Substitutions in a nanobody against UPF0301 protein Ctha_0187

The target was UPF0301 protein Ctha_0187 from Chlorobiales, with the sequence: MLDDYASPKRGILLIAGAQLIDPNFKRSVVLLCEHNEEGTFGLILNKPLDINISEAIEDIEDWDIALHAGGPVQPNTVHVLHRLGDEIEDAIEVVDGVYWGGNYETIRSMINTRHASPDDFRFFLGYSGWGPGQLQQEIDQDSWYQAKATANVVFNPVYDRMWARALRAKGGDYAIIANTPEDPRMN

Starting nanobody (VHH), numbered sequentially rather than by an antibody scheme: QVQLQESGGGLVQAGGSLRLSCAASGTNSSKDVMGWYRQAPGKEREFVATILSEGITSYADSVKGRFTISRDNAKNTVYLQMNSLKPEDTAVYYCAVFILSLEQREYWGQGTQVTVSS

Predicted starting complex, target first:
């Protein structure tokens, strides 16, 4: 196992192992928004959908930023990450400078009155979920590597390089893993 | 008042096909997700497939390649084409409409039985 055995927690990035071929999670980077004895909730940071949020979400009219697939669970639900914890009440701080959810009327108002920048927000359809003990088993099997999340990583708009960059930032043997071809048949 | 009318369920041999339909009325949003969920006896309701009004689809792993979701926005109707049916697909299939918004709203049909015999 290339990673340490630290337990997963809120604010950890899960970085998909190169051998993980599940189409939902292949080459994914997942931010853990909650982890407790009932399970784990995460959002995939690097799977944009071919649709803008103003086209997809009723409350949003003028923002031209991509909606992402947060994961395969409840693909009918909308989830929000943002930088604005001082202005949006009831949001959960995931790591320093990264907030999850909050008062939706405040969010809607800030978006539609242009009091906030699109660069301060990310939107996700569905989420990634693990039952009790499930994530730890997957980590023990090298399906996921762990890193600390930062606001710079979470809000970085270069999604297609996020997986490899996260591995290279860990250094050592992780940088070698970052060079693995996405499709093994295309070596 | 939102109403969902499902049709197309029934009894079919393994390997066969069925097409489910669900017409929605009373919604006033063009920004929604329509979908199909199923519940087998003694099990929790599980996700089958969803489709956004823009045509983006999602499928459960157990049905990928066999089931196809589609929609007709002019008729506000969602379809589920189910091919290569297996006994494990036996369940009550529910149509659902979710209004994509920061305050989630959801509507469900009454369900239609699909039974796949060996």
């Amino acid at each position: 196992m290339l990673d340490d055995y630290a337990s997963p927690k809120r604010g950890i990035l899960l970085i998909a192992g190169a051998q993980l071929i599940d189409p939902n999670f292949k080459r994914s980077v997942v931010l853990l928004c909650e982890h407790n004895e009932e399970g784990t909730f995460g959002l995939i940071l690097n799977k944009p959908l071919d649709i803008n949020i103003s086209e997809a979400i009723e409350d949003i009219e003028d923002w031209d930023i991509a909606l992402h697939a947060g994961g395969p669970v409840q693909p009918n639900t909308v989830h929000v990450l943002h930088r604005l914890g001082d202005e949006i009440e009831d949001a959960i701080e995931v790591v320093d400078g990264v907030y999850w959810g909050g008062n939706y009327e405040t969010i809607r108002s800030m978006i539609n009155t242009r009091h906030a920048s699109p660069d301060d927000f990310r939107f996700f359809l569905g989420y990634s979920g693990w039952g009790p003990g499930q994530l730890q088993q997957e980590i023990d099997q090298d399906s996921w590597y762990q890193a600390k999340a930062t606001a710079n990583v979470v809000f970085n708009p270069v999604y297609d390089r996020m997986w490899a960059r996260a591995l290279r930032a860990k250094g050592g043997d992780y940088a070698i893993i970052a060079n693995t071809p996405e499709d093994p048949r295309m070596n | 008042q939102v109403q969902l009318q499902e049709s197309g369920g029934g009894l079919v041999q393994a390997g066969g096909s069925l097409r489910l339909s669900c017409a929605a009325s009373g919604t006033n949003s063009s920004k929604d997700v329509m979908g199909w969920y199923r519940q087998a006896p003694g099990k929790e309701r599980e996700f089958v497939a969803t489709i956004l009004s823009e045509g983006i689809t999602s499928y459960a792993d157990s049905v990928k390649g066999r089931f196809t979701i589609s929609r007709d926005n002019a008729k506000n109707t969602v379809y589920l084409q189910m091919n290569s049916l297996k006994p494990e697909d036996t369940a009550v299939y529910y149509c659902a409409v979710f209004i994509l918004s920061l305050e989630q709203r959801e509507y469900w049909g009454q369900g239609t039985q699909v039974t796949v015999s060996s």

All structures and effects described here were predicted by computation, and none was confirmed by experiment.

Mutant 1. L52S/Q104F was predicted to destabilize the complex relative to the starting design, which remained the incumbent. Binder L52, in CDR2, had rested against target L125, while binder Q104, in CDR3, had only grazed target N76 and T77. The mutant could not be placed reliably on the target, so its contacts were unknown. Shortening leucine to a polar serine may have given up useful hydrophobic packing, but the new phenylalanine could also have been responsible.

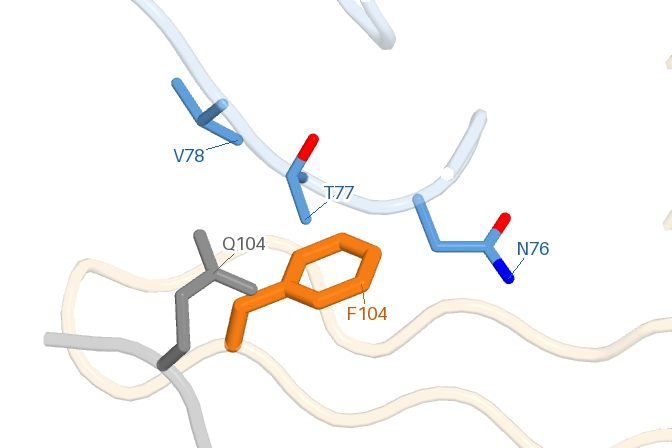
Binder substitution Q104F beside target N76, T77 and V78, with the old side chain in gray, the new one in orange and target residues in blue. Here and below, any dashes link polar atoms that lie close in one sampled model; the text goes by what most predictions agree on, which may be fewer bonds.

Mutant 2. S101Y/L102Q, both in CDR3, destabilized the modelled complex and was dropped. In the incumbent, binder S101 made only glancing contact with target I57, E58, D59 and V78. Binder L102 formed a backbone hydrogen bond to target D59 and lay against that residue and the helical Y104, I107 and R108. No dependable pose emerged for the mutant. Glutamine plausibly suited the nonpolar parts of that helix less well than leucine, although crowding by the tyrosine was also possible.

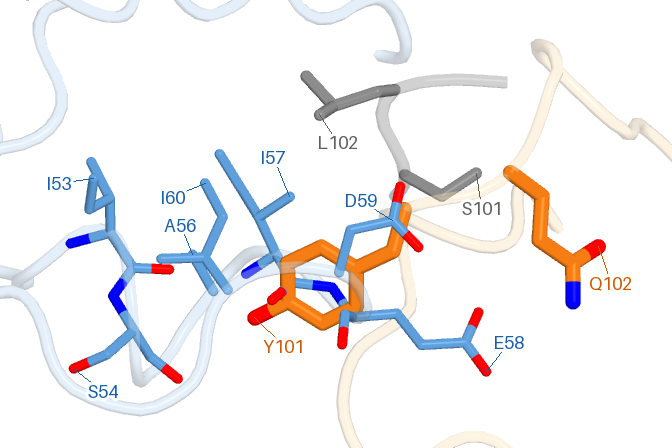
S101Y/L102Q laid onto the incumbent's pose, with target residues including A56, I57, E58, D59 and I60.

Mutant 3. E54Y/R105N left the predicted stability about the same, and the incumbent was kept. Binder E54, in CDR2, had leaned on target I51, and binder R105, in CDR3, had formed a salt bridge with target E58. Neutral asparagine could not have preserved that charge pair, so either the bridge contributed little or the tyrosine made up for its loss. The mutant's position on the target was too uncertain to decide between these readings.

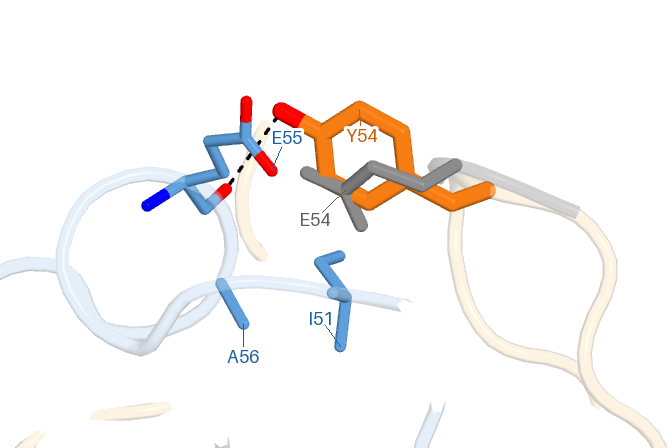
Binder substitution E54Y with target I51, E55 and A56.

Mutant 4. S29H, in CDR1, was predicted neither to stabilize nor to destabilize the complex appreciably, and was not carried forward. The serine had just brushed target E58, and the histidine's contacts could not be established. Histidine is larger than serine but mostly uncharged near neutral pH, so it may have offered the nearby carboxylate little extra attraction.

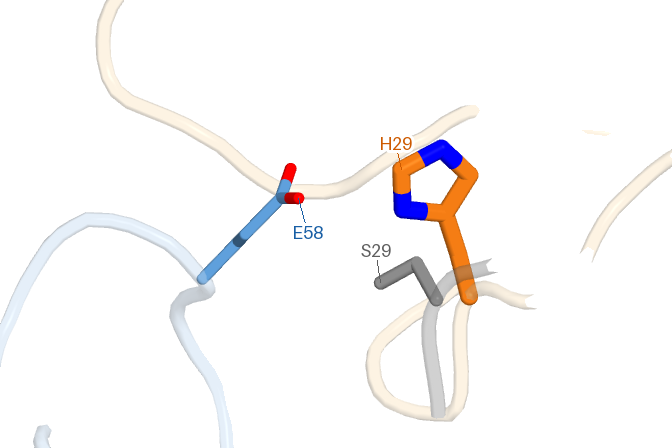
Binder substitution S29H next to target E58.

Mutant 5. With I56S/S101D, the prediction was a destabilized complex, so the incumbent stood. Binder I56, in CDR2, had nestled against the hydrophobic loop residues L49 and I51 of the target. Binder S101 had sat loosely beside a target segment that included the acidic E58 and D59. The mutant gave no trustworthy binding geometry, but chemistry suggested a cost for each substitution. Serine would cover less of the hydrophobic patch, and aspartate would bring a negative charge close to an already acidic loop.

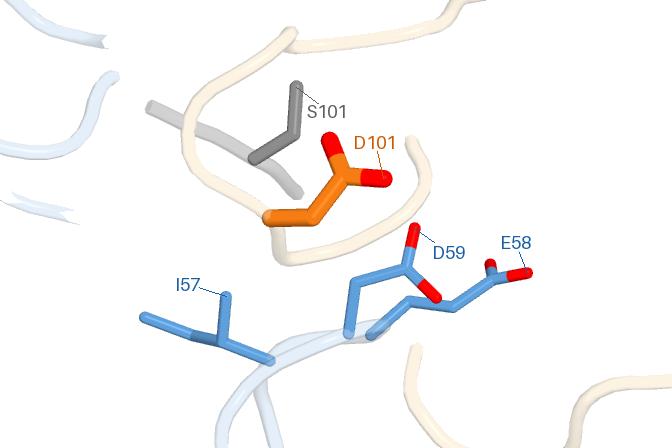
Binder substitution S101D alongside target I57, E58 and D59.

Mutant 6. I99P, in CDR3, was predicted to destabilize the complex and was set aside. The isoleucine had made only marginal contact with target E58, so lost packing hardly explained the result, and the mutant's own contacts were unresolved. A backbone effect seemed more likely. Proline lacks an amide hydrogen and restricts the chain's conformation, and here it directly preceded binder L100, whose main chain had been hydrogen bonded to that of target E58.

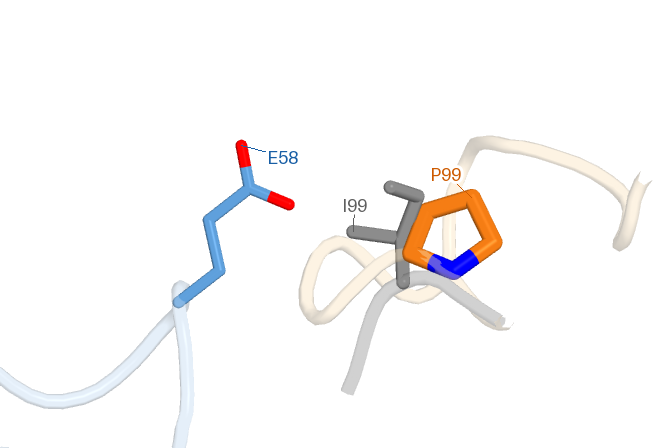
I99P superimposed on the incumbent's pose, with target E58.

Mutant 7. S29N/L100D had a destabilizing effect in the prediction, and neither substitution was retained. Binder S29 had scarcely reached target E58. Binder L100, in CDR3, had been much more involved, fitting against target A56, V78 and L125 while pairing its backbone with E58. No reliable arrangement was obtained for the mutant. Aspartate was the likelier cause, since burying a carboxylate among nonpolar side chains strips away its water without supplying a partner, but it was not tested apart from S29N.

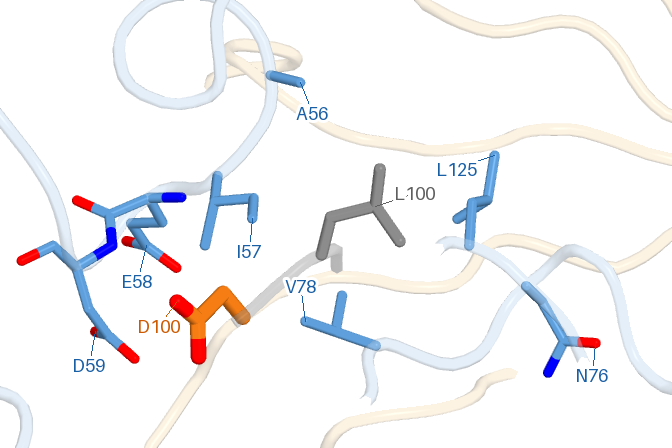
L100D laid onto the incumbent's pose, among target residues including A56, E58, V78 and L125.

Mutant 8. F98Y, at the base of CDR3, destabilized the computed complex, leaving the incumbent in place. The phenylalanine ring had lain against target N76, a loop residue that also formed a hydrogen bond with binder framework residue Y37. Tyrosine added only a hydroxyl at the tip of the ring. That group may have lacked room or a hydrogen bond partner, though the mutant was modelled too uncertainly to show either problem.

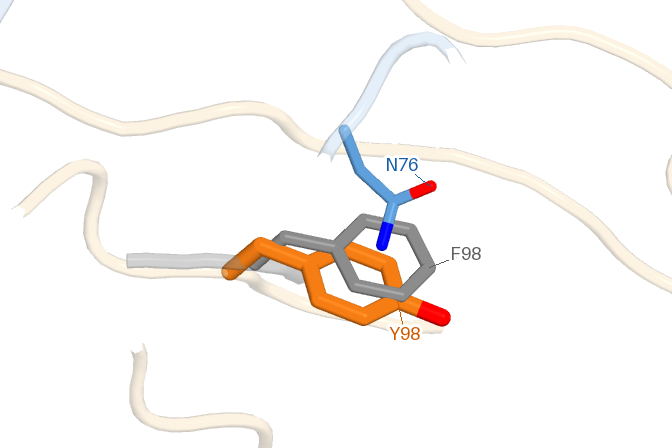
Binder substitution F98Y beside target N76.

Mutant 9. I99L/L100I, in CDR3, was predicted to destabilize the complex and was discarded. In the incumbent, binder I99 skimmed target E58, while binder L100 held the backbone hydrogen bond to E58 and met target A56, V78 and L125. The new contacts could not be assigned. Because the swap preserved size and hydrophobicity, the result pointed to side-chain shape. Isoleucine branches closer to the backbone than leucine and may have fitted poorly at position 100, although an effect at position 99 could not be excluded.

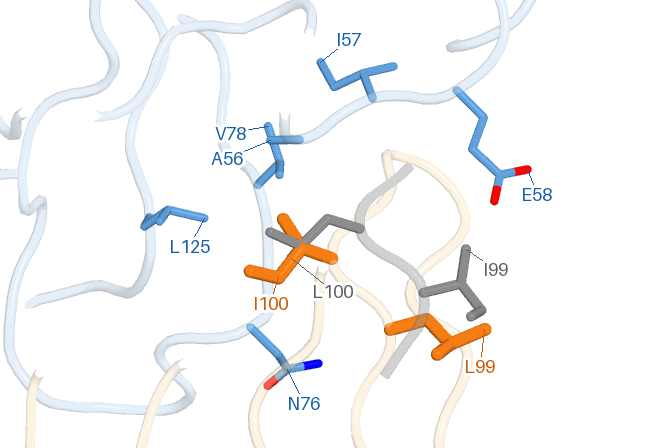
I99L/L100I with target A56, I57, E58, N76, V78 and L125.

Mutant 10. Q104W, in CDR3, destabilized the predicted complex, and the incumbent was unchanged. The glutamine had touched target N76 and T77 only lightly, and the tryptophan could not be located with confidence. A light contact apparently did not imply free space for a large ring, or else the polar side chain was useful in itself. Mutant 1, with phenylalanine here, was consistent with that inference, although it had also carried L52S.

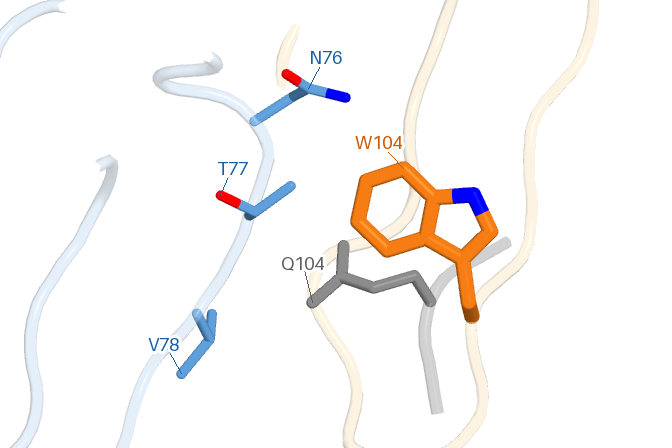
Binder substitution Q104W near target N76, T77 and V78.

Mutant 11. F98W/E103D, both in CDR3, was predicted to stabilize the complex and became the incumbent. Binder W98 lay against target N76, as the phenylalanine had. Binder E103 had only grazed target D59, whereas the shorter D103 settled against target Y104. The binder's unchanged Q104 also gained a hydrogen bond to the backbone of target V78. Tryptophan may have given N76 a broader aromatic face without the hydroxyl introduced in mutant 8, and aspartate may have let the loop sit differently. Since the substitutions came together, neither could be credited alone.

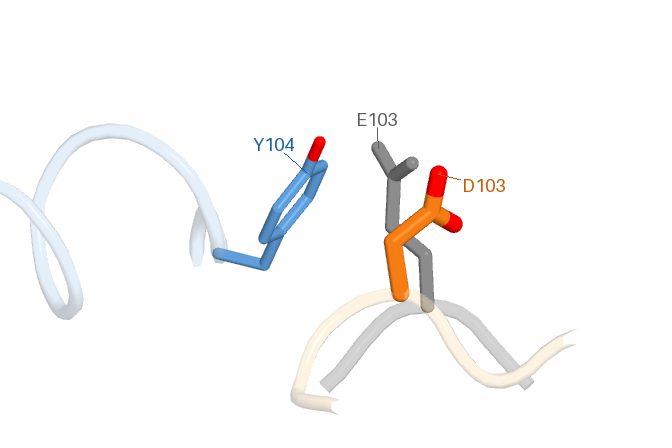
Binder substitution E103D beside target Y104.

Mutant 12. S101P/D103E, made on the new incumbent, was predicted to destabilize the complex severely and was rejected. Binder S101 had remained in faint contact with target I57, E58, D59 and V78, and binder D103 had rested on target Y104. The mutant yielded no credible pose. Restoring glutamate may have undone the Y104 contact, while proline may have distorted the backbone between binder L100 and L102, which both hydrogen bonded to the target's acidic loop. With proline also present, this was not a clean test of position 103.

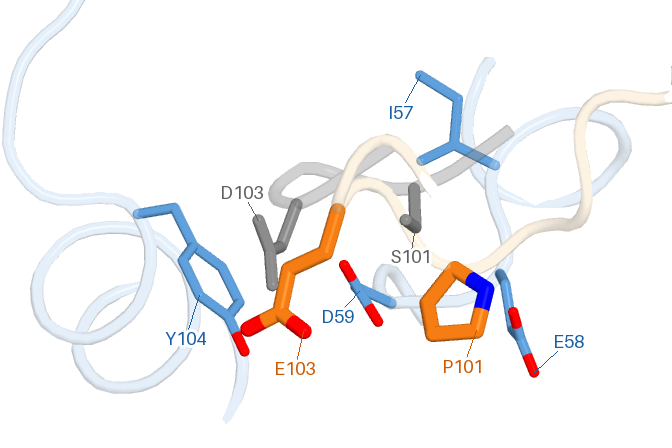
S101P/D103E overlaid on the incumbent's pose, with target I57, E58, D59 and Y104.

Mutant 13. V33M, in CDR1, strongly stabilized the modelled complex and joined F98W/E103D in the incumbent. Valine had hardly reached target N76, but methionine packed against both P75 and N76. Elsewhere, binder I99 closed onto target E58, and binder L100 regained its packing with target V78. Binder K31 lost contact with target I57, and binder Q104 lost its hydrogen bond to the V78 backbone. The gain belonged to this substitution alone, probably because the longer, flexible side chain filled space beside the target loop that valine had left open.

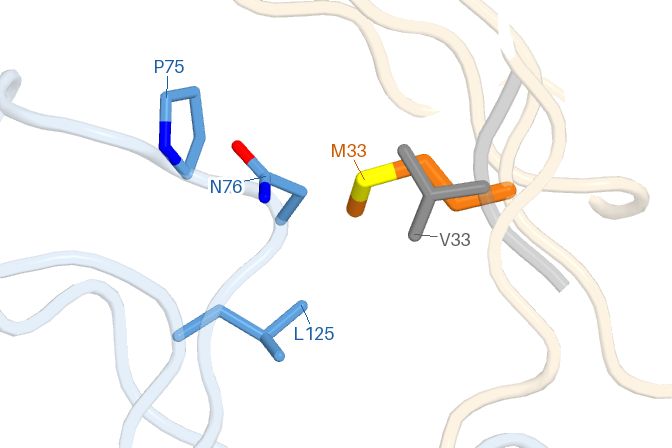
Binder substitution V33M with target P75, N76 and L125.

Mutant 14. For L52Y/L102F, the prediction was a large destabilization, and the incumbent kept both leucines. Binder L52 had been in contact with target L125. Binder L102 had sat against target Y104 and I107, with a backbone hydrogen bond to target D59. Where the new rings would lie remained uncertain. Both replacements offered ample nonpolar surface, so the likelier difficulty was that a larger, rigid ring did not fit at one or both sites.

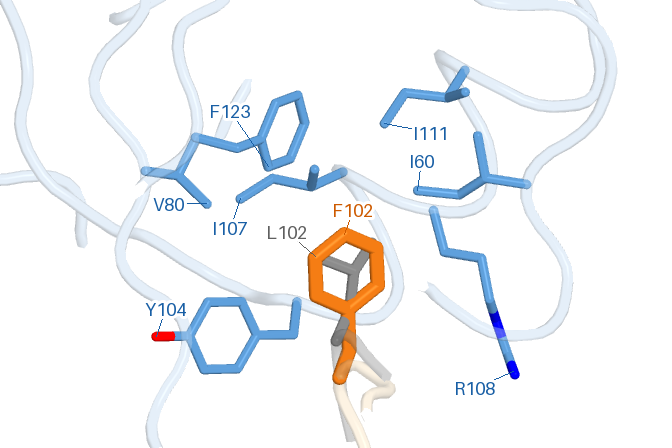
Binder substitution L102F among target residues including I60, V80, Y104, I107, R108 and F123.

Mutant 15. L52R/L100F was predicted to destabilize the complex greatly and was not adopted. In the incumbent, both binder leucines converged on target L125, and L100 also met target V78 and kept its backbone pairing with target E58. The mutant's interface could not be modelled with confidence. Arginine would have brought a charge to this hydrophobic patch on the target's strands, and phenylalanine might have pushed the paired backbones apart. Either could have accounted for the loss.

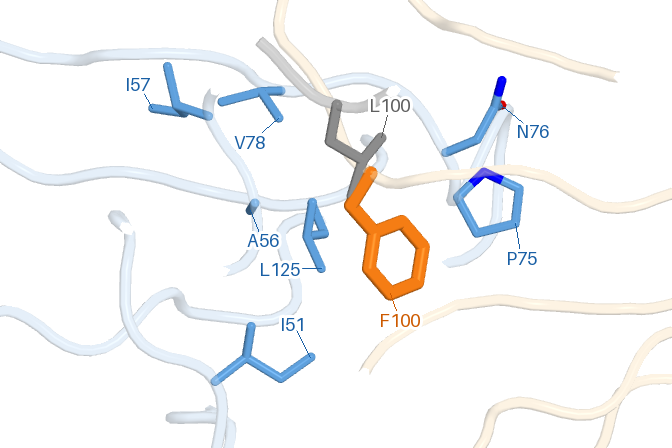
Binder substitution L100F with target residues including I51, A56, V78 and L125.

Mutant 16. S29R/E54Q stabilized the complex in the prediction and replaced the incumbent. Binder S29 had had no consistent contact by this stage, whereas R29 formed a salt bridge with target E58. Binder Q54 kept the glutamate's packing against target I51 and added a hydrogen bond to the backbone of target E55. Arginine plausibly supplied the reach and positive charge that histidine had lacked in mutant 4. Glutamine offered a hydrogen bond donor and removed a negative charge near an acidic surface. Their separate contributions were not resolved.

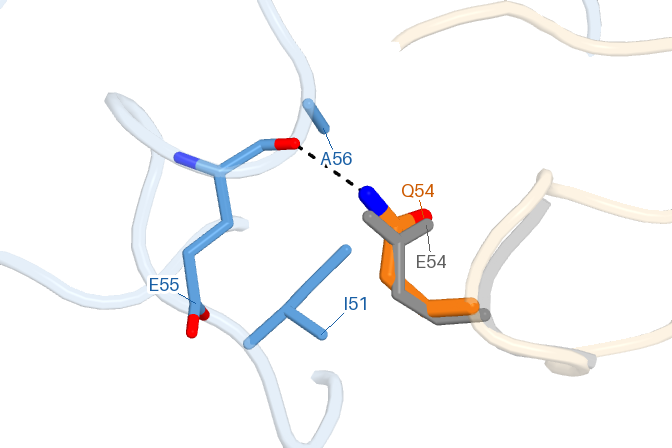
Binder substitution E54Q beside target I51, E55 and A56.

The best design overall was mutant 16, which carried S29R/V33M/E54Q/F98W/E103D relative to the start. Together these substitutions were predicted to stabilize the complex greatly, and the resulting interface was modelled with confidence.

Final sequence: QVQLQESGGGLVQAGGSLRLSCAASGTNRSKDMMGWYRQAPGKEREFVATILSQGITSYADSVKGRFTISRDNAKNTVYLQMNSLKPEDTAVYYCAVWILSLDQREYWGQGTQVTVSS

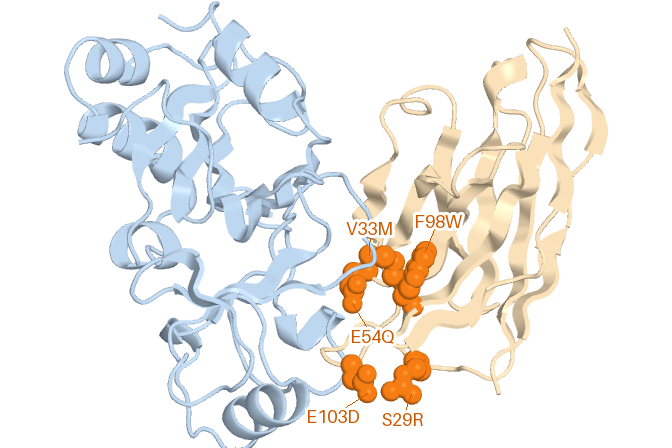
The whole final complex, with the target in pale blue, the binder in pale orange and the side chains that differ from the start as orange spheres.

Taken together, the predictions favored a binder that wrapped closely around the target's P75 and N76 loop. A long, flexible, nonpolar side chain at binder position 33 had the clearest support, since methionine there gave a large gain by itself. Binder W98, Y37, F47 and S58 completed that surface, although the last three were never varied. On the target's hydrophobic patches, the favored design used aliphatic side chains: binder L100 against target V78 and L125, binder L102 against the helix bearing target Y104, I107 and R108, and binder I56 against target L49 and I51. Every mutant that replaced one of these binder residues, or L52, was predicted to be less stable, though each carried a second substitution.

Along the target's acidic stretch from E55 to D59, the predictions favored backbone hydrogen bonds and positive or neutral polar partners. Binder R29 paired with target E58, binder K31 and Q54 bonded to the target backbone at S54 and E55, and the main chain of binder L100 bonded to that of target E58. A short acidic side chain was accommodated at binder position 103, where it faced target Y104. The clearest things to avoid on the binder, each tested alone, were tyrosine at 98, proline at 99 and tryptophan at 104. The paired substitutions also argued, less directly, against proline, aspartate or tyrosine at 101, and against polar, charged or aromatic replacements for the interface leucines.